Researcher: The target is a bacterial nucleotidyltransferase domain-containing protein: MVHRIVERFGPEKIILFGSHARGDAGPDSDVDLLVVMPVTGSKRDKMVEIGVALHDIPLPKDIIVTTPEDFEWRKEIVGTIERSAVQEGKVLYARTEYGAIHAPRSRVRAHSPSAA

The starting antibody Fv, numbered sequentially along each chain, is: VH: EVQLQQSGPELVQPGASVKISCKTSGYTFTRYAIHWVKQSHGKSLEWIGGIWFDNGRTSYKQSFKDKATLTVDKSSSTAYMELNSLTSEDSAVYYCATTLFAYWGQGTLVTVSA VL: DILLTQSPAILSVSPGERVSFSCRASQSVELALHWFQQRINGSPRLLIEYAFQLISGIPSRFSGSGSGTDFTLTINSVESEDIADYYCQQLWELPVTFGSGTKLEIK

Predicted starting complex, target first:
């Protein structure tokens, strides 16, 4: 299902959240996705459009849409889906990485190398 | 439905270059990537690089940076890979694939004659 | 680069048996692990994306599980049409890498 969203809607980022991201999903758990993409008009209408595009896929799913602009400020706000997705979610797709998710995770830069 | 159609097999001499095409169809927009993958006979798949169809930005596996050149032609919906300075080590089947690898071309056999 | 180790190299089973394919990553790829089938003279065919999500049109006898470093593809009742090579792939980071493959044979 993720590839269909990418190929039909061209999002900037897709983040898995909920039970599958936490690792406590059961056999019938929903796949909860936050889709970060430009939206002209209603985010709700876009959510419906994506849901229709995925209608024939039997996997249980819940699709939430946010814009890149809303994602950036809402991820800092307690209680938002965007913040929950950043804190406990797993990125499944990032456009800048050619379908790969990760610019290499650097540990916090090592403290100054042995300066003697 | 997305489809990728590759150019036909190539038989080339060492030191030559070859340019393989991958024609895309079924997209209604250009915000997608095309990856290129090498498979030598009896061996696993090796990623060469990828290119964004809309802006032509590329990424290459380091070992292929001086071997392969990826381009796109938006007007024909076609991605290209050029391989230069061919040796017998370049003999393989080459595939193109979509952003998340859900669709693949049929493969292009390149044989570098001894 | 992330190394994917598939084992065993060859699986030989009878029709109707349950078979499992193993893929181990050299570092965590979270859920960014995908499975492909390649029949003789064919292109790779995506079976499972993101560890467990079955691709539309793939028979329900295929399933995937795992996260992090250890992943499994399972066929719950092997059919003769499943004779193929099976590869895992990671999309966690560039360069994209594939496992060395497991060949499925039917006795």
């Amino acid at each position: 299902m993720v590839h269909r969203i990418v190929e039909r809607f061209g999002p900037e980022k897709i983040i898995l959240f909920g039970s599958h991201a936490r690792g406590d999903a059961g056999p019938d758990s929903d796949v909860d996705l936050l889709v970060v993409m430009p939206v002209t008009g209603s985010k709700r209408d876009k959510m419906v459009e994506i849901g229709v595009a995925l209608h024939d896929i039997p996997l249980p799913k819940d699709i939430i849409v946010t814009t890149p602009e809303d994602f950036e400020w809402r991820k800092e706000i307690v209680g938002t889906i965007e913040r929950s997705a950043v804190q406990e979610g797993k990125v499944l797709y990032a456009r800048t990485e050619y379908g790969a998710i990760h610019a290499p995770r650097s540990r916090v830069r090592a403290h100054s190398p042995s300066a003697a | 439905e997305v489809q990728l159609q590759q150019s036909g097999p190539e038989l080339v001499q060492p030191g030559a270059s070859v340019k393989i095409s991958c024609k895309t169809s079924g997209y209604t927009f250009t915000r997608y990537a095309i990856h290129w993958v090498k498979q030598s006979h009896g061996k696993s798949l090796e990623w060469i690089g990828g290119i964004w169809f809309d802006n032509g930005r590329t990424s290459y596996k380091q070992s292929f940076k001086d071997k392969a050149t990826l381009t796109v032609d938006k007007s024909s919906s076609t991605a290209y890979m050029e391989l230069n300075s061919l040796t017998s080590e370049d003999s393989a089947v080459y595939y193109c694939a979509t952003t998340l690898f859900a669709y693949w071309g049929q493969g292009t056999l390149v044989t570098v004659s001894a | 680069d992330i190394l994917l180790t598939q084992s065993p190299a060859i699986l030989s089973v009878s029709p109707g048996e349950r078979v499992s394919f193993s893929c181990r990553a050299s570092q965590s790829v979270e859920l960014a692990l995908h499975w492909f089938q390649q029949r003789i003279n064919g292109s790779p065919r995506l079976l499972i994306e993101y560890a467990f999500q079955l691709i539309s049109g793939i028979p329900s006898r295929f399933s995937g599980s795992g996260s992090g470093t250890d992943f499994t593809l399972t066929i719950n009742s092997v059919e003769s049409e499943d004779i193929a090579d099976y590869y895992c792939q990671q999309l966690w980071e560039l360069p994209v890498t594939f496992g060395s493959g497991t060949k499925l044979e039917i006795k």

Modeller: All structures and binding effects here are inferred by computation, not measured.

Researcher: What happens with isoleucine in place of heavy Thr99, in CDR-H3?

Modeller: Predicted affinity is far lower. Threonine rests against target Val6 and Tyr93, whereas the mutant has no reliable docked structure. The site may lack room for a larger side chain, or need the hydroxyl.

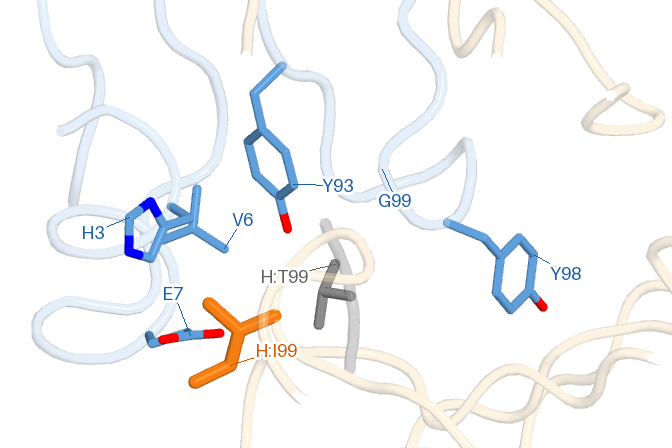
Isoleucine (orange) in place of heavy Thr99 (gray), overlaid on the earlier pose near target Val6 and Tyr93 (blue). Throughout, dashed lines are the polar contacts of just the one model drawn; the text follows the consensus of the predictions, so the two can differ.

Researcher: And aspartate in place of light Tyr50, in CDR-L2?

Modeller: Predicted affinity is about the same. Tyrosine lies against target Val2 and Leu92 and hydrogen-bonds to the Leu92 backbone; aspartate only grazes His3. The antibody shifts, losing contacts with target Glu7 and Glu12 and gaining others with Gly10, Pro38 and Gly99, which may compensate. The starting design remains the running best.

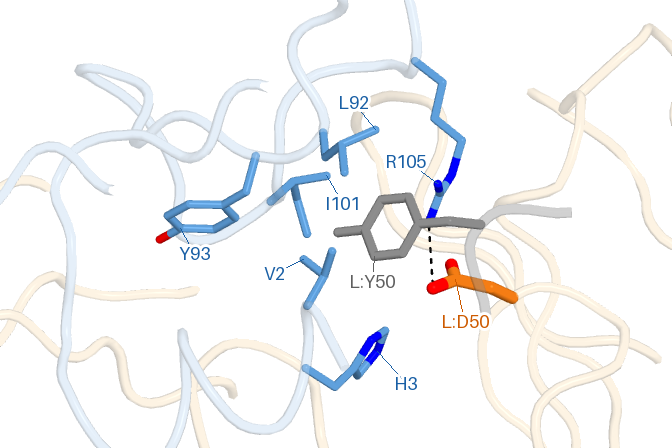
Aspartate in place of light Tyr50, with target Val2, His3 and Leu92.

Researcher: What about aspartate in place of light Glu49, in the framework?

Modeller: There is little change in predicted affinity, so glutamate stays. It hydrogen-bonds to the backbone of target Met1, Val2 and His3, and to the His3 side chain. The shorter aspartate bonds only to His3, though new contacts elsewhere, with target Pro38, Ile101 and His102, may offset that.

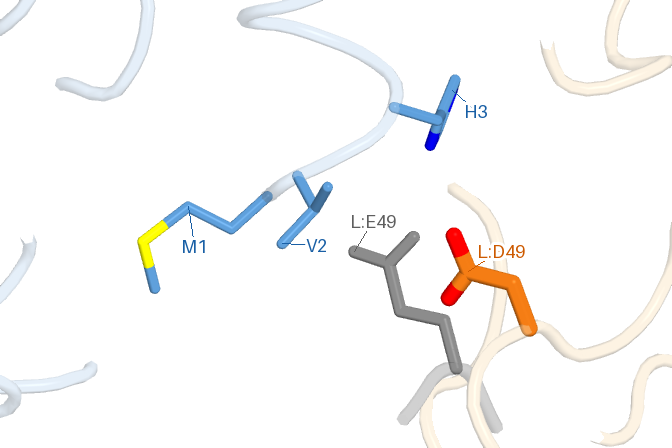
Aspartate in place of light Glu49, with target Met1, Val2 and His3.

Researcher: Suppose we put glutamate in place of heavy Asn55, in CDR-H2, and glutamine in place of light Ile55, in CDR-L2?

Modeller: That mutant is a poorer predicted binder. Glutamate forms a salt bridge with target Arg95, which asparagine hardly reaches, and glutamine trades isoleucine's packing on target His3 for a hydrogen bond. Polar groups must shed water to pair up, which may cancel their benefit, but neither swap can be blamed individually.

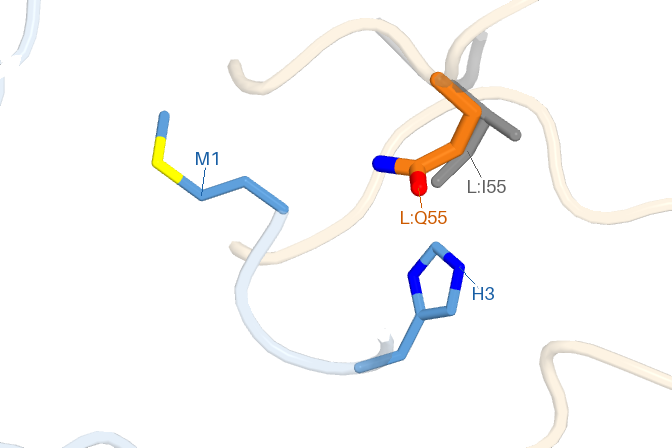
Glutamine in place of light Ile55, with target Met1 and His3.

Researcher: How does tyrosine in place of heavy Thr99 fare?

Modeller: It is a much poorer predicted binder. As with isoleucine, no dependable pose emerges to replace threonine's fit against target Val6 and Tyr93. Both replacements are larger, and tyrosine's hydroxyl is no remedy, which suggests a tight space.

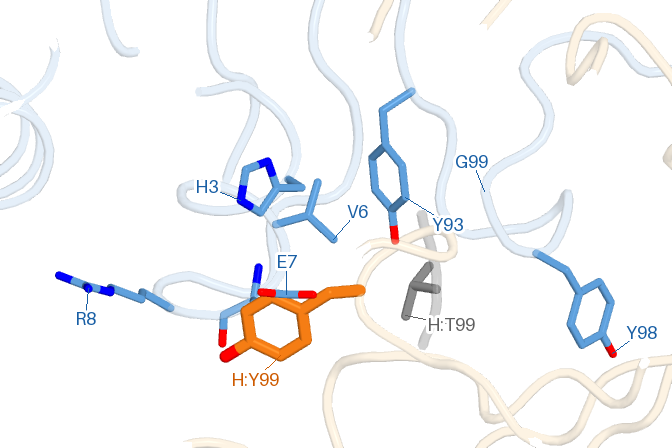
Tyrosine in place of heavy Thr99, overlaid on the earlier pose near target Val6 and Tyr93.

Researcher: And asparagine in place of heavy Phe29, in CDR-H1?

Modeller: Predicted affinity is higher, making this the running best. Phenylalanine leans on target Glu7 and Arg8, charged residues in the N-terminal helix, while asparagine hydrogen-bonds to the Glu7 backbone. A small amide probably suits this polar spot better than a hydrophobic ring.

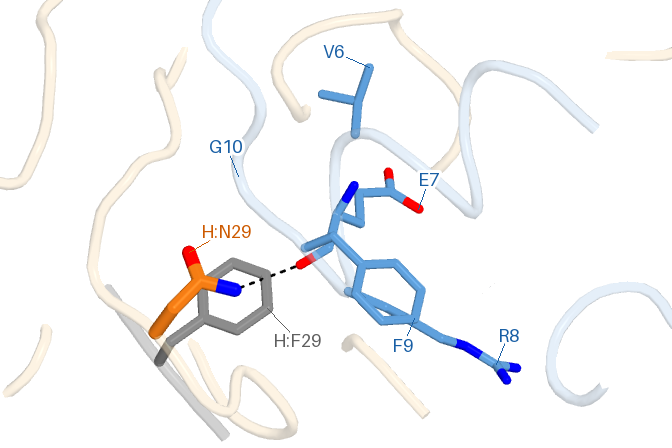
Asparagine in place of heavy Phe29, with target Glu7 and Arg8.

Researcher: What does histidine in place of heavy Ile51, in CDR-H2, do alongside aspartate in place of light Glu49?

Modeller: The pair leaves predicted affinity essentially level, and neither is kept. Histidine, like isoleucine, only brushes target Tyr98. Aspartate gives up glutamate's hydrogen bonds to the target's N-terminus and scarcely meets His3. New contacts with target Gly10, Pro38 and Ile101 may make up the difference.

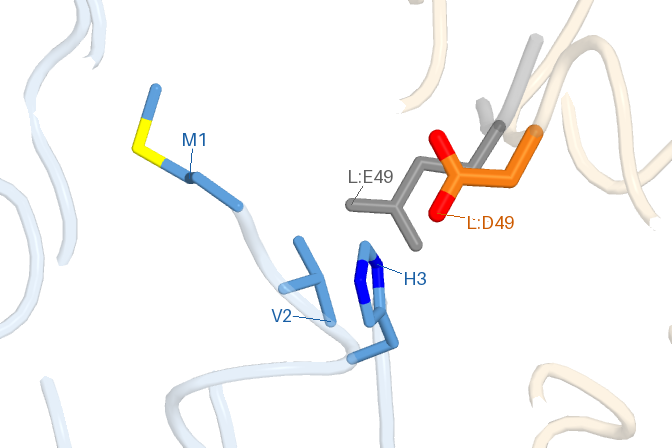
Aspartate in place of light Glu49, beside target Met1, Val2 and His3.

Researcher: How about alanine in place of heavy Thr58, in CDR-H2, with tyrosine in place of light Val96, in CDR-L3?

Modeller: This is a better predicted binder, and both swaps join the running best. Heavy position 58 bonds to target Tyr98 through its backbone, so alanine preserves that link. Valine has no stable target contact, but the longer tyrosine touches target Ala100 and hydrogen-bonds to the backbone of Tyr98 and Ala100. Heavy His35 loses its own bond to Tyr98. The tyrosine's reach could help, but its effect can't be separated from the alanine's here.

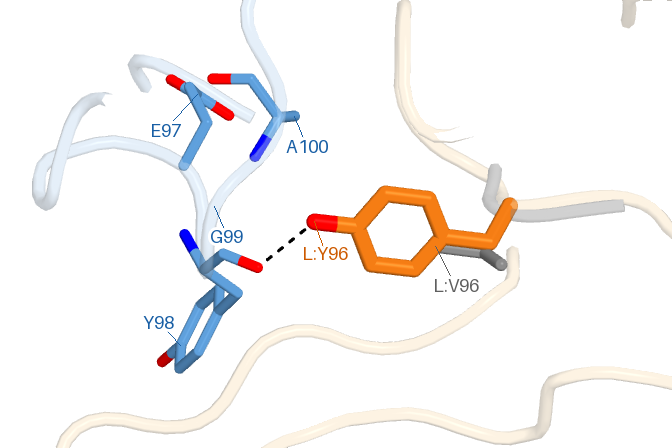
Tyrosine in place of light Val96, with target Tyr98 and Ala100.

Researcher: And aspartate in place of heavy Leu100, in CDR-H3?

Modeller: Predicted affinity is much lower. Leucine nestles among target Val2, His3, Val6 and Tyr93, and aspartate retains only the His3 contact. The likely cost is lost packing, plus a charge placed against a largely hydrophobic patch.

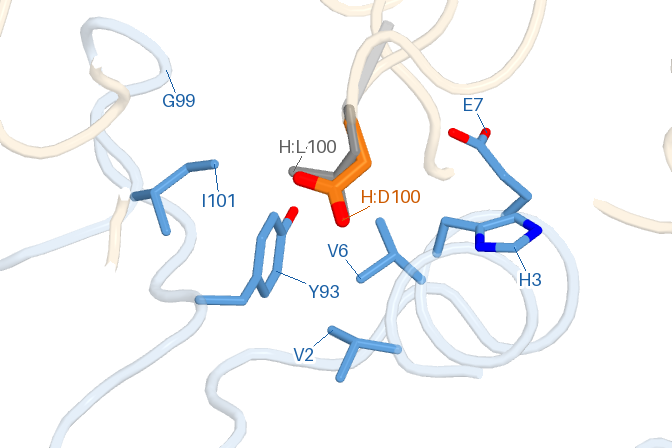
Aspartate in place of heavy Leu100, with target Val2, His3, Val6 and Tyr93.

Researcher: What comes of phenylalanine in place of light Gln53, in CDR-L2?

Modeller: It gives a better predicted binder, which becomes the running best. Glutamine only skims target Met1, Val2 and Leu92, whereas the ring settles against Met1, Val31 and Leu59. Covering these nonpolar side chains plausibly explains the gain. Light Ser56 also picks up a hydrogen bond to target Asp56.

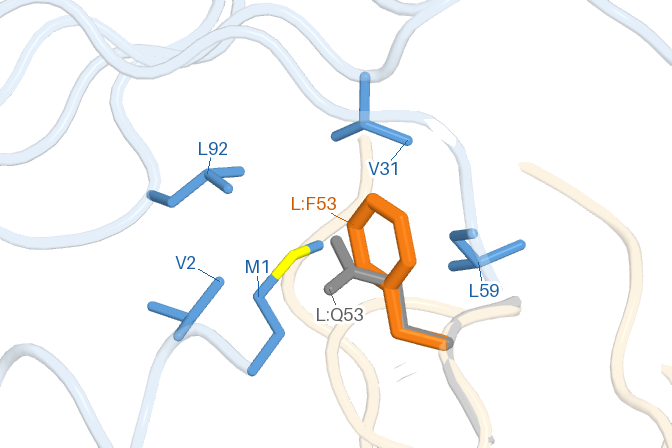
Phenylalanine in place of light Gln53, with target Met1, Val31 and Leu59.

Researcher: What about tryptophan in place of heavy Asp54, in CDR-H2, with phenylalanine in place of light Glu93, in CDR-L3?

Modeller: Together they make predicted affinity lower. Aspartate's salt bridge to target Arg95 disappears, with tryptophan making only glancing contact, and heavy Arg31 loses its bridge to target Glu12. Phenylalanine lies against target Arg105, where glutamate merely brushes Pro104, and light Tyr96 gains contact with target Ile101. The lost charge pairs may outweigh these additions, though neither swap is isolated.

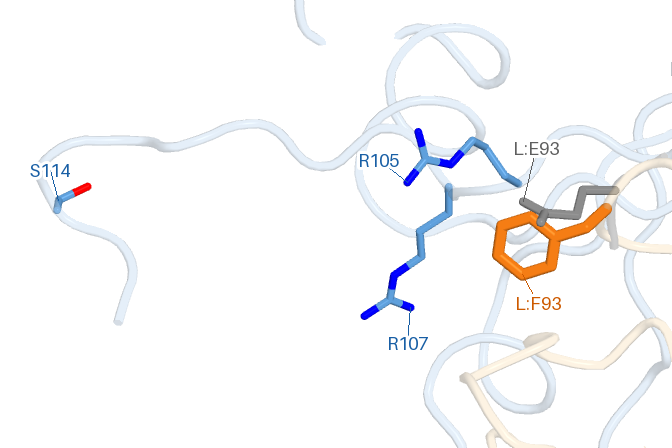
Phenylalanine in place of light Glu93, with target Arg105 and Arg107.

Researcher: And phenylalanine in place of heavy Tyr103, in CDR-H3?

Modeller: Predicted affinity hardly moves, and tyrosine stays. Either ring sits against target His3 and Glu7, so the hydroxyl seems dispensable. Heavy Thr98 loses its hydrogen bond to Glu7 without evident cost.

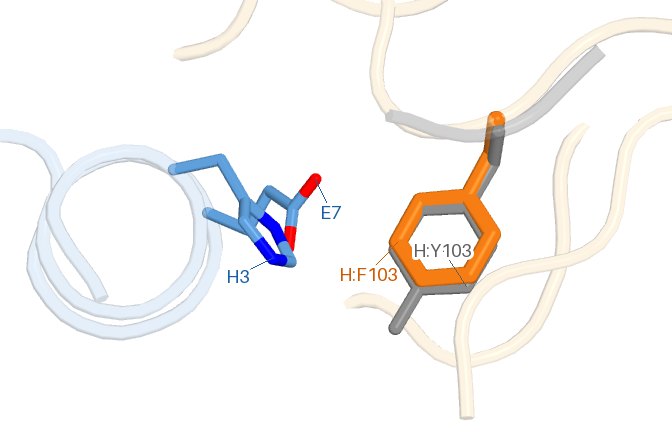
Phenylalanine in place of heavy Tyr103, with target His3 and Glu7.

Researcher: What if that same swap comes with glycine in place of light Ser56, in CDR-L2?

Modeller: The mutant is a comparable predicted binder, and the running best stands. The ring again holds its contacts while heavy Thr98 loses its bond. Glycine also removes serine's hydrogen bond to target Asp56, suggesting that this bond contributes little.

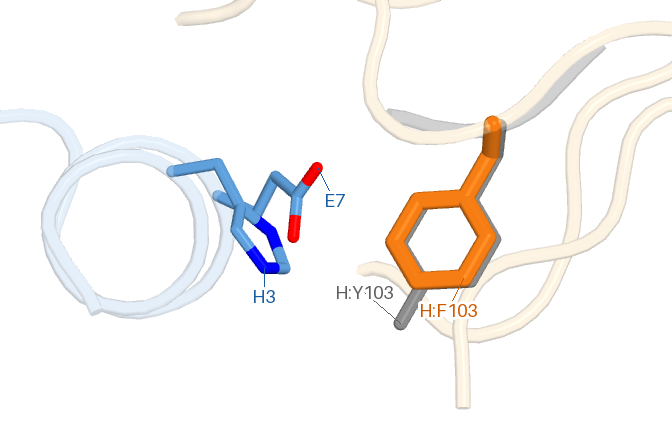
Phenylalanine in place of heavy Tyr103, beside target His3 and Glu7.

Researcher: How does threonine in place of light Tyr96 do?

Modeller: Predicted affinity is roughly unchanged, so tyrosine is retained. In the current running best it no longer has a lasting target contact, and threonine makes none either. The bond from light Ser56 to target Asp56 also goes. Tyrosine's earlier hydrogen bonds therefore look unnecessary in this design.

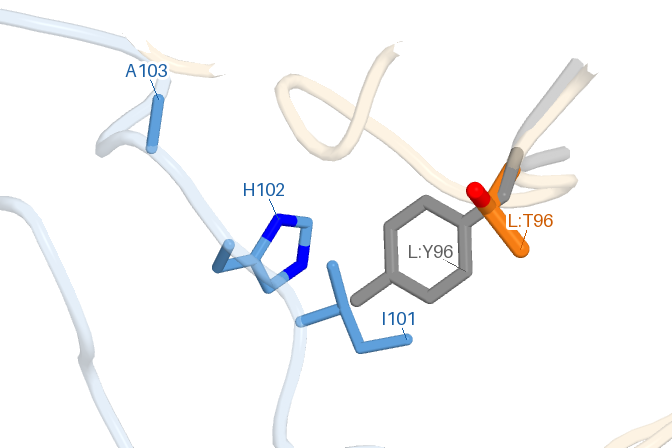
Threonine in place of light Tyr96, with target Ile101, His102 and Ala103.

Researcher: And lysine in place of heavy Arg31, in CDR-H1, with phenylalanine in place of light Trp92, in CDR-L3?

Modeller: This is neither a better nor a poorer predicted binder, and neither swap is kept. Arginine bonds to the target's Gly10 backbone and pairs with Glu12, but sits near the like-charged Arg95; lysine simply rests on Gly10. Phenylalanine meets target Arg105, while tryptophan has no persistent contact at this stage. Lost bonds may be balanced by less repulsion and new packing.

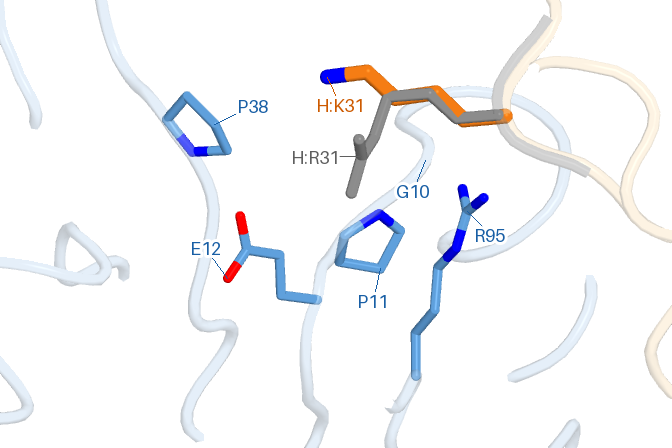
Lysine in place of heavy Arg31, with target Gly10, Glu12 and Arg95.

Researcher: What about isoleucine in place of light Leu91, in CDR-L3?

Modeller: Predicted affinity stays about where it is, and leucine remains. It has no steady hold on the target, and isoleucine only grazes target Ala103 and Pro104. Heavy Leu100 loses contact with target Tyr93, apparently without penalty.

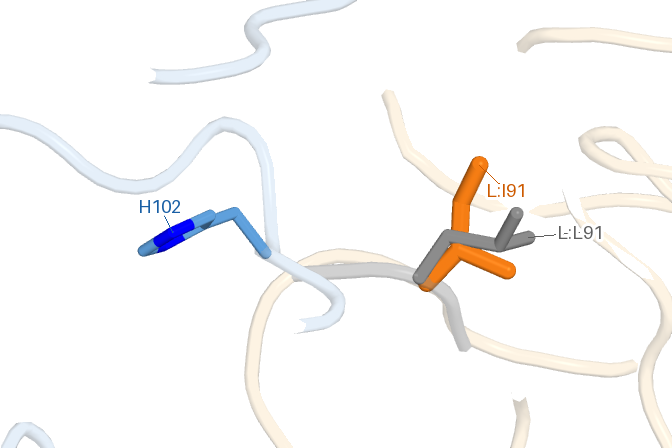
Isoleucine in place of light Leu91, with target His102.

Researcher: Which design is best overall?

Modeller: The one carrying heavy Asn29 and Ala58 with light Phe53 and Tyr96. It is a far better predicted binder than the start, with a confidently modelled interface: VH: EVQLQQSGPELVQPGASVKISCKTSGYTNTRYAIHWVKQSHGKSLEWIGGIWFDNGRASYKQSFKDKATLTVDKSSSTAYMELNSLTSEDSAVYYCATTLFAYWGQGTLVTVSA VL: DILLTQSPAILSVSPGERVSFSCRASQSVELALHWFQQRINGSPRLLIEYAFFLISGIPSRFSGSGSGTDFTLTINSVESEDIADYYCQQLWELPYTFGSGTKLEIK

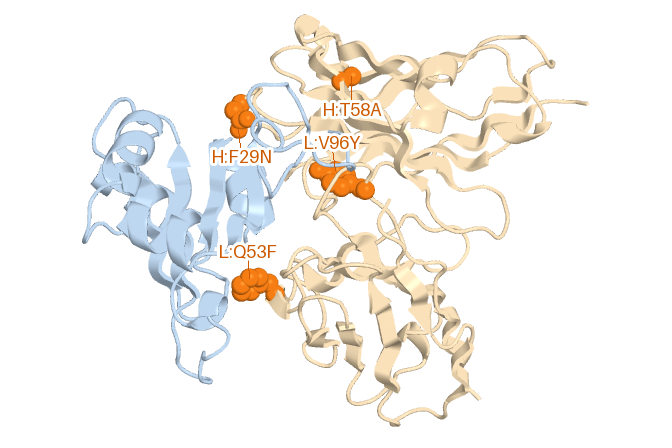
The final complex, with the target pale blue, the antibody pale orange and side chains differing from the start as orange spheres.

Researcher: What does this target want from a binder?

Modeller: The predictions favor a snug fit against its N-terminal helix and nearby Tyr93, with small threonine at heavy 99 and hydrophobic leucine at heavy 100. They also favor a nonpolar ring at light 53, covering target Met1, Val31 and Leu59, and a small hydrogen-bonding side chain at heavy 29, meeting the backbone of target Glu7 and Arg8. Heavy Asp54 opposite target Arg95 seems worth keeping, though that evidence comes from a paired swap.

Light positions 49, 50, 91 and 96 and heavy 103 tolerate the replacements tried, and extra polar bonds alone don't ensure higher predicted affinity. Above all, the predictions argue against added bulk at heavy 99 and a negative charge at heavy 100.